The target was a glyoxalase/bleomycin resistance/dioxygenase family protein from Actinomycetes.

Target sequence: MSDPKPVGVTLLVLYSPQLEECWRFYQGLGLDFAAERHGQGPEHYAAVLPNGMVFELYPARPGRQTDALRLGLAVDGSTATPPLTPGRHILTDPDGRTVEVHST

Starting minibinder sequence: MSKKNSINIFVEIEFKSGKRKTLVAKTVSEILRKARKEIAGGKVAELEMVITDLAGKVLSEIRMGAPQLEYIRVFFERIARAAREELAR

In silico complex, binder last:
Amino acid sequence: MSDPKPVGVTLLVLYSPQLEECWRFYQGLGLDFAAERHGQGPEHYAAVLPNGMVFELYPARPGRQTDALRLGLAVDGSTATPPLTPGRHILTDPDGRTVEVHST
Amino acid sequence: MSKKNSINIFVEIEFKSGKRKTLVAKTVSEILRKARKEIAGGKVAELEMVITDLAGKVLSEIRMGAPQLEYIRVFFERIARAAREELAR
């Protein structure tokens, strides 16, 4: 007998026409990105979160960007840039996405 | 060409001293083992991996700074998978 495997989020890709601005924003919250390239495709950024999920930032053409999205992130606010006080913060990323930060 | 021998893996390590070292392998397991030996000393500043086909065509590449090295196995496996997908096209 095999147990059902739980559903998990393994990959999130944000497409952005403002790639470098998004990279700085999420890096400031504590995401550590590597730079990747595959084949003739564009350079993009990938971070691995402690739970194993991969968070990617990809360049986008107009109309191909990730639009309305709300992200919840647990962040060490003391190491954020700029620092965040403990508690809940509602931020907006460079492309207008809502990022709910739970700073500790 | 055999799928088993269809890629070459190159890793260039830049140490905090500015010195550089190149590692070569045919498999992810081998390159990971070699790279981890170098990382264990705590002196690595940056690491770049390039995977090519047998003709030298770049299939995938990644550049990692010191903070990303904690997840090196995940990144190496992802880059190798991407390289195999490129080769199959």

All structures and effects on binding described here came from computation, and none was measured in an experiment.

The first candidate made two replacements in the binder's second helix, F to L at position 75 and R to I at position 78. It was a far poorer predicted binder than the starting design, which remained the reference. F75 had rested against the target's A34, A46, A47 and V48, while R78 had formed salt bridges with the target's E36 and E56 and lain against V54. The candidate could not be placed reliably on the target. Leucine covers less surface than phenylalanine and isoleucine cannot pair with an acid, so either loss may have mattered.

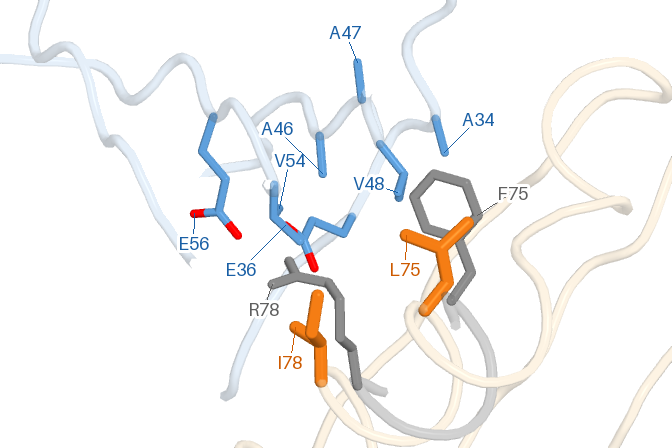
F to L at position 75 and R to I at position 78 are shown near the target's A34, E36, V48 and E56, with old side chains in gray, new ones in orange and target residues in blue. The close-ups each come from a single predicted structure, whose polar contacts are dashed; the text goes by what most predictions agree on, which may be fewer bonds.

The second candidate combined E to Y at position 61, R to Q at position 63, R to K at position 78 and E to K at position 86. Predicted affinity fell sharply, and no dependable pose emerged. In the reference, E61 and R63 sat on the binder's fourth strand, which paired with the target's backbone, and their side chains made salt bridges to the target's R37 and E43, respectively. Neither new side chain could do so. K78 kept a positive charge without arginine's broad hydrogen-bonding group, and K86 reversed a charge beside the target's H38 and G39. The blame could not be divided among them.

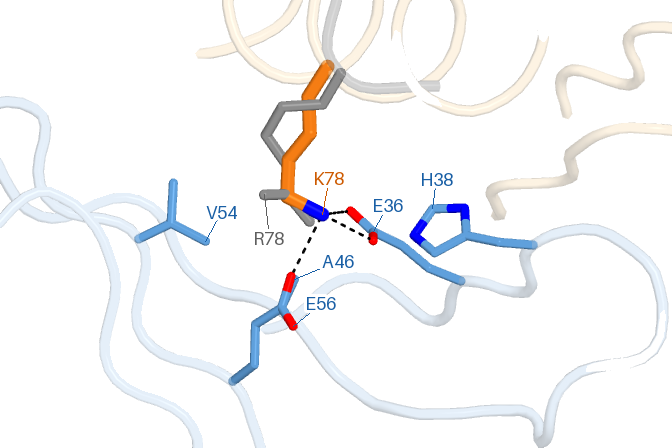
R to K at position 78 is shown with the target's E36, V54 and E56.

The third candidate, Q to E at position 68 with F to Y at position 75, was predicted to diminish binding greatly. Q68, in the loop before the second helix, had touched the target's D32, F33 and A34 and hydrogen-bonded to the backbone of F33. Glutamate brought a negative charge toward D32, and tyrosine added a hydroxyl to a ring among nonpolar target side chains. Either could have been costly in this setting, but the modelled complex was too uncertain to tell.

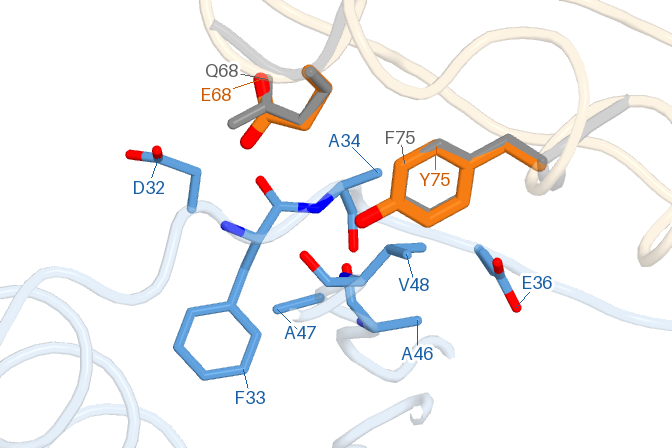
Q to E at position 68 and F to Y at position 75 are laid onto the earlier design's pose, near the target's D32, F33, A46 and V48.

The fourth candidate changed I to M at position 79 and A to Y at position 82, both in the second helix. It was a better predicted binder and became the reference. M79 met the target's E36, as isoleucine had, and Y82 met the target's H38, as alanine had. Nearby, the binder's S60 traded its hydrogen bond to H38 for simple packing. An aromatic ring can cover much more of a histidine than a methyl group can, which may explain the gain, although flexible methionine could also have contributed.

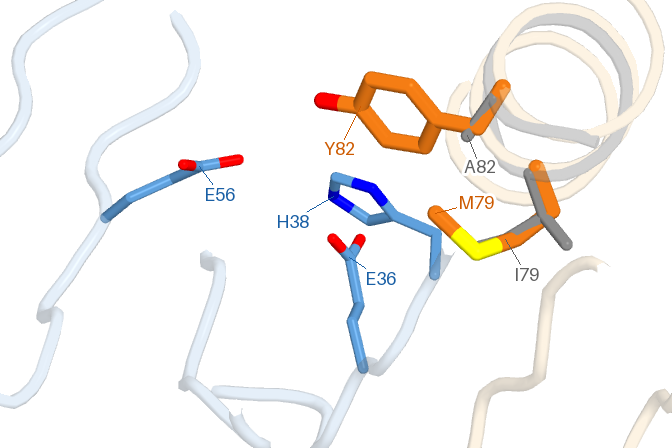
I to M at position 79 and A to Y at position 82 are shown with the target's E36, H38 and E56.

With Y to P at position 82 and E to K at position 86, the fifth candidate showed a steep fall in predicted affinity. P82 kept no lasting contact with the target, and the binder's S60 also lost touch with the target's H38, although M79 now reached it. K86 only grazed the target's Y58, whereas glutamate had lain against G39. Proline removed the ring and, lacking a backbone amide hydrogen, probably disturbed the helix too.

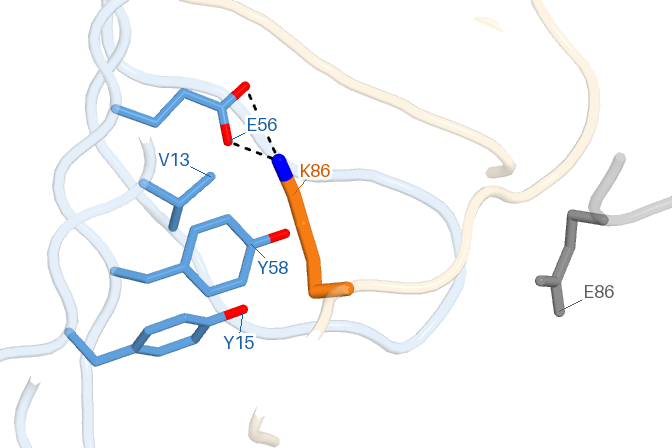
E to K at position 86 is shown with the old binder laid onto the new pose, near the target's Y15, E56 and Y58.

The sixth candidate carried one replacement, Q to H at position 68, and was a much poorer predicted binder. Glutamine's contacts with the target's D32, F33 and A34, including the hydrogen bond to the F33 backbone, gave way to an uncertain pose. The loss belonged to this position alone. A rigid ring may have fitted poorly where a slender, flexible side chain had lain.

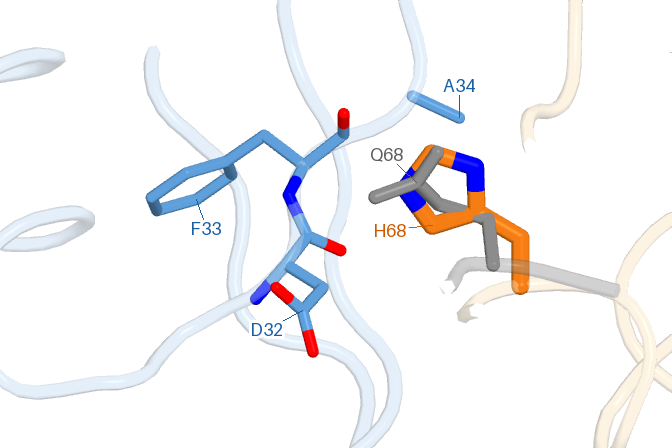
Q to H at position 68 is shown with the target's D32, F33 and A34.

The seventh candidate had K to R at position 57, L to V at position 59, E to K at position 61 and E to Y at position 86. Predicted affinity fell. V59 and K61 preserved the backbone hydrogen bonds to the target's G39 and R37, but K61 lost both the salt bridge and the packing with R37. Placing a positive charge near that arginine was a plausible cause. Less changed elsewhere: R57 gave up a faint contact with the target's Q40, and Y86 still touched G39.

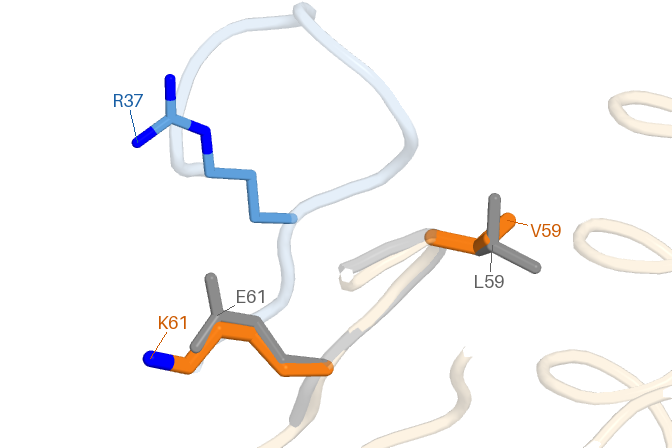
E to K at position 61 and L to V at position 59 are shown with the target's R37.

The eighth candidate brought together K to Q at position 57, S to D at position 60, R to I at position 63 and E to Y at position 86. The set was predicted to diminish binding severely, and it yielded no trustworthy pose. Isoleucine could not reproduce R63's salt bridge to the target's E43, and aspartate put a charge where S60 had sat against the target's H38. These seemed likelier causes than the peripheral replacements at 57 and 86, though none was tested alone.

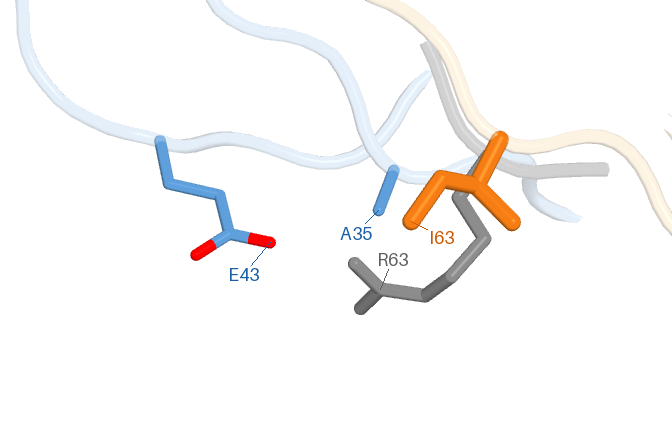
R to I at position 63 is shown with the target's A35 and E43.

Predicted affinity dropped a long way in the ninth candidate, which had R to Y at position 63 and Y to M at position 71. Y63 kept the backbone hydrogen bond to the target's A35 but lost the packing against it and the salt bridge to E43. In the binder's loop, M71 touched the target's V48 but not L49, which tyrosine had also reached. Intact strand pairing was evidently not enough.

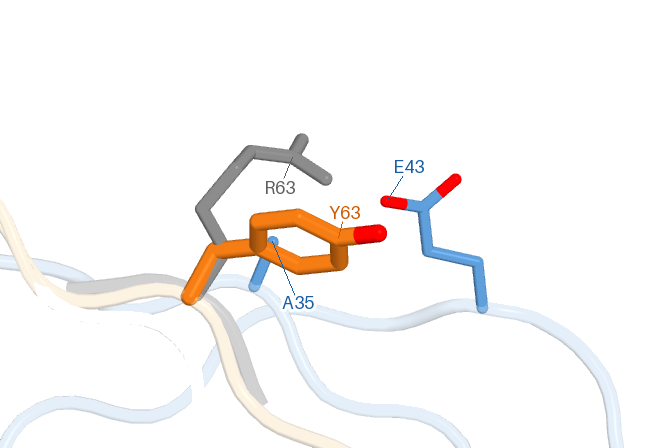
R to Y at position 63 is shown with the target's A35 and E43.

The tenth candidate contained L to E at position 59, I to V at position 62, P to L at position 67 and Y to F at position 82. Predicted affinity was essentially unchanged, and the reference stayed. E59 retained the backbone bond to the target's G39, L67 still touched D32, and F82 still covered H38, suggesting that the ring at 82 mattered more than its hydroxyl. V62 kept contact with the target's E36 but not A34, while the binder's F75 gained contact with E36. Small gains and losses may have cancelled.

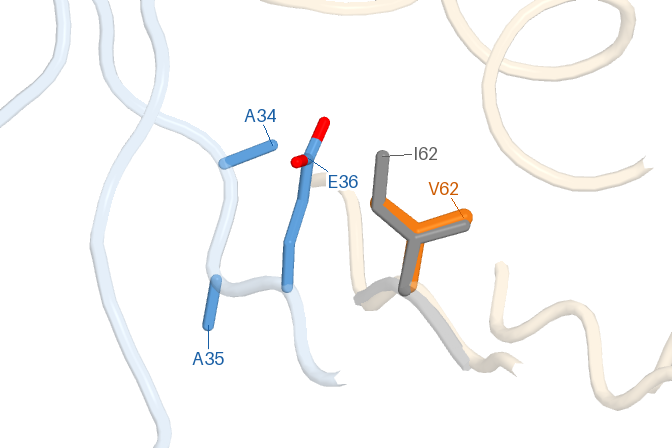
I to V at position 62 is shown with the target's A34, A35 and E36.

The eleventh candidate made only I to V at position 62. This was predicted to boost binding, and it was carried into the reference. Again the strand residue withdrew from the target's A34 while staying against E36, and the binder's F75 reached E36. Valine keeps the branched shape that suits a strand but is one carbon smaller, which may have let the neighbouring ring settle more closely. The other replacements in the previous candidate had apparently offset this benefit.

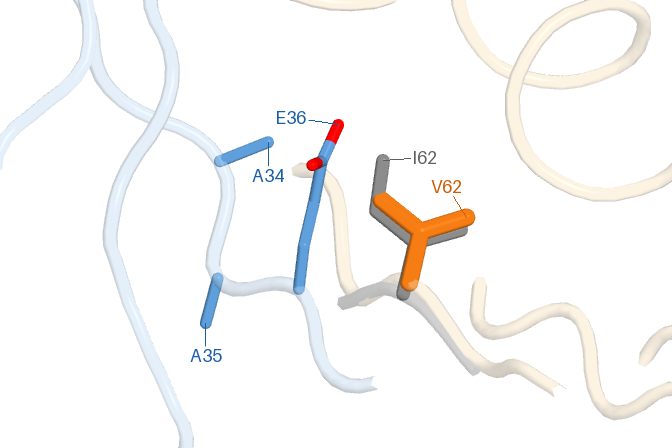
I to V at position 62, as a lone replacement, is shown beside the target's A34, A35 and E36.

The twelfth candidate introduced V to I at position 62, R to E at position 63, F to R at position 75 and M to I at position 79. It was a poorer predicted binder. R75 hydrogen-bonded to the target's backbone at D32 and A46 and still touched V48, but it lost the ring's packing against A34, E36 and A46. E63 kept only its backbone bond to the target's A35. I62 regained contact with A34 and I79 stayed against E36, but both reversed replacements from earlier improvements. The new hydrogen bonds seemingly could not make up for all this.

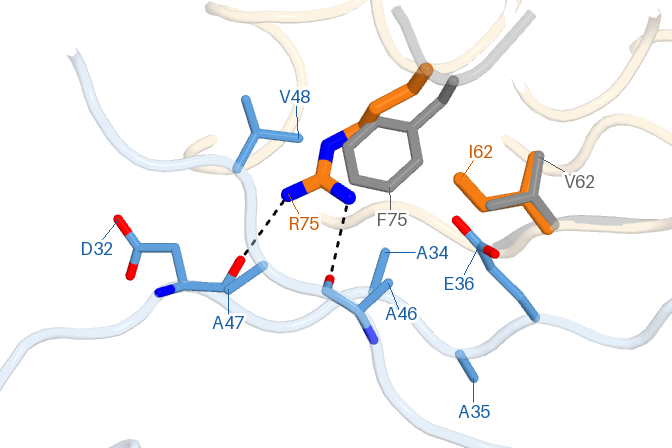
F to R at position 75 and V to I at position 62 are shown with the target's D32, A34, E36, A46 and V48.

In the thirteenth candidate, E to S at position 61 and M to F at position 64 left predicted affinity about level, so neither was kept. S61 held the backbone bond to the target's R37 without the salt bridge. F64 pressed against the target's A34, which methionine had only brushed, while the binder's Q68 and F75 lost some packing. The salt bridge at 61 therefore looked dispensable, unless the new ring compensated for it.

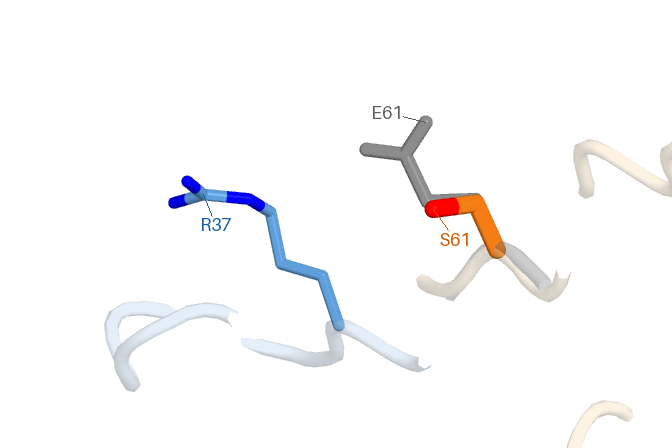
E to S at position 61 is shown with the target's R37.

The fourteenth candidate had L to K at position 59, E to R at position 61, V to I at position 62 and F to L at position 75. Predicted affinity fell heavily. The backbone bonds at 59 and 61 survived, but R61 set a like charge near the target's R37, and I62 undid a known gain. Of phenylalanine's partners on the target, A34, E36, A46 and V48, leucine kept only V48. The binder's Y71 picked up contacts with the target's L49 and P50, apparently too little to compensate.

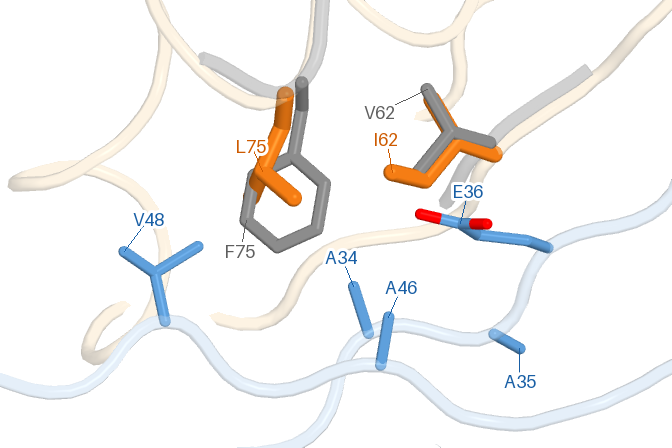
F to L at position 75 and V to I at position 62 are shown with the target's A34, E36, A46 and V48.

The fifteenth candidate, with L to T at position 59 and Y to M at position 71, was a poorer predicted binder. T59 still bonded to the backbone of the target's G39, and M71 still touched V48, so the contacts did not explain the decline. Methionine at 71 had now appeared in two weaker candidates, hinting that the ring was useful.

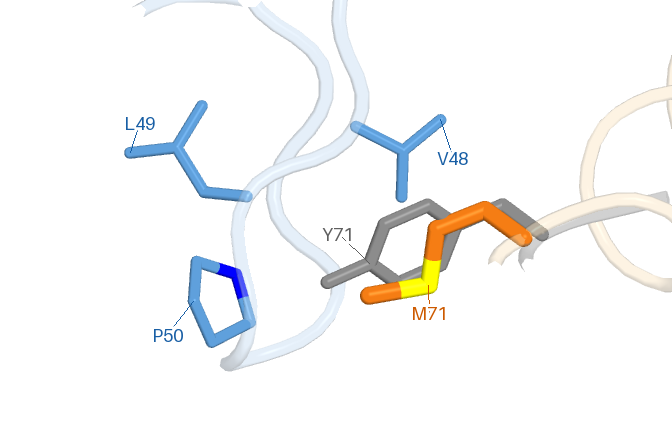
Y to M at position 71 is shown with the target's V48, L49 and P50.

The seventeenth-position numbering aside, the sixteenth candidate combined E to L at position 61, P to N at position 67, Q to E at position 68 and F to Y at position 75. Predicted affinity rose, and it became the reference. Y75 lost contact with the target's E36 but stayed against A34, A46 and V48 and added hydrogen bonds to the backbone of A46 and V48. That pairing of a ring with a polar tip was a plausible source of the gain. L61 kept only the backbone bond to the target's R37, N67 still touched D32, and E68 retained glutamine's packing despite lying near the like charge of D32. The same replacements at 68 and 75 had fared badly in the third candidate, so their effect appeared to depend on the surrounding sequence, which now differed at 61, 62, 67, 79 and 82.

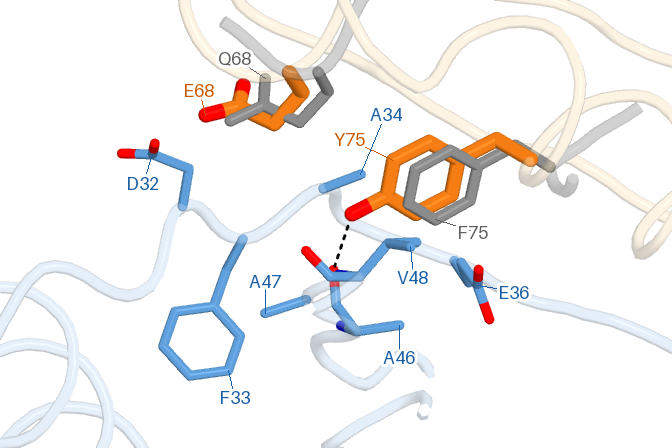
F to Y at position 75 and Q to E at position 68 are shown with the target's D32, F33, A34, A46 and V48.

The seventeenth candidate changed only M to T at position 64 and was a far poorer predicted binder, with no reliable pose. This strand methionine had hardly met the target's A34, so lost contact was an unlikely explanation. Since phenylalanine had been tolerated here in the thirteenth candidate, a large nonpolar side chain may have been supporting the binder's own structure.

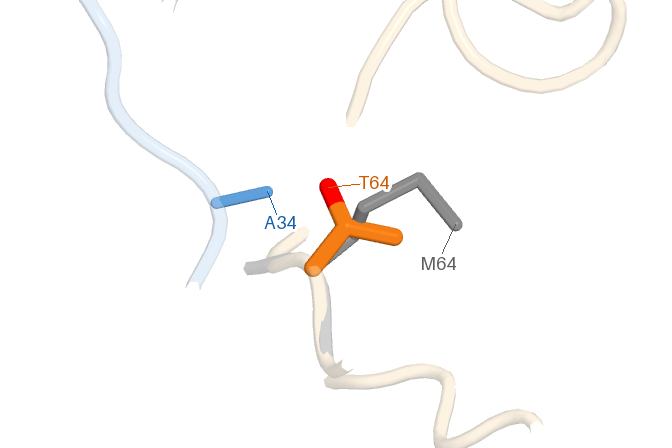
M to T at position 64 is laid onto the earlier design's pose, beside the target's A34.

The best design overall was the sixteenth candidate, a far better predicted binder than the starting design, with a confidently modelled interface. It carried L61, V62, N67, E68, Y75, M79 and Y82.

Final sequence: MSKKNSINIFVEIEFKSGKRKTLVAKTVSEILRKARKEIAGGKVAELEMVITDLAGKVLSLVRMGANELEYIRVYFERMARYAREELAR

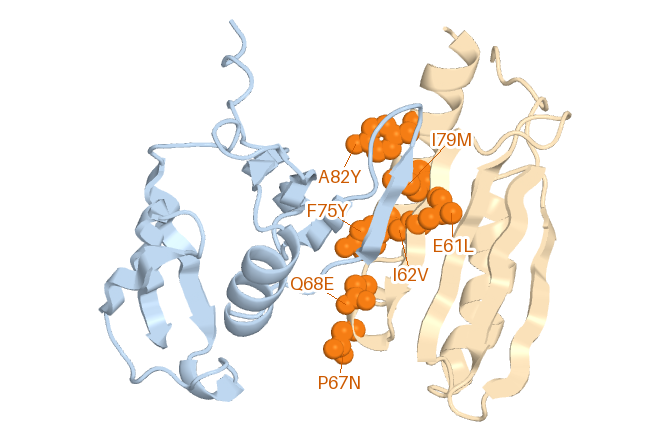
The whole final complex is shown with the target in pale blue, the binder in pale orange and the side chains that differ from the start as orange spheres.

For this target, the predictions favored a binder strand whose positions 59, 61 and 63 paired with the backbone of the target's G39, R37 and A35. Along that strand they favored valine over isoleucine at 62, arginine at 63 within reach of the target's E43, and a large nonpolar residue at 64. Position 61 could do without its acid. From the binder's loop and helix, they favored tyrosine at 71 against the target's V48, an aromatic ring at 75 over A34, A46 and V48, arginine at 78 between E36 and E56, and methionine at 79 with an aromatic ring at 82 against E36 and H38. In the final setting, tyrosine at 75 also reached the target's backbone.

The clearest replacements to avoid were histidine at 68 and threonine at 64, each predicted to diminish binding greatly by itself. The predictions also went against a positive charge at 61, proline at 82, loss of the rings at 71 and 75, and loss of the arginines at 63 and 78, though those lessons came only from candidates with several replacements.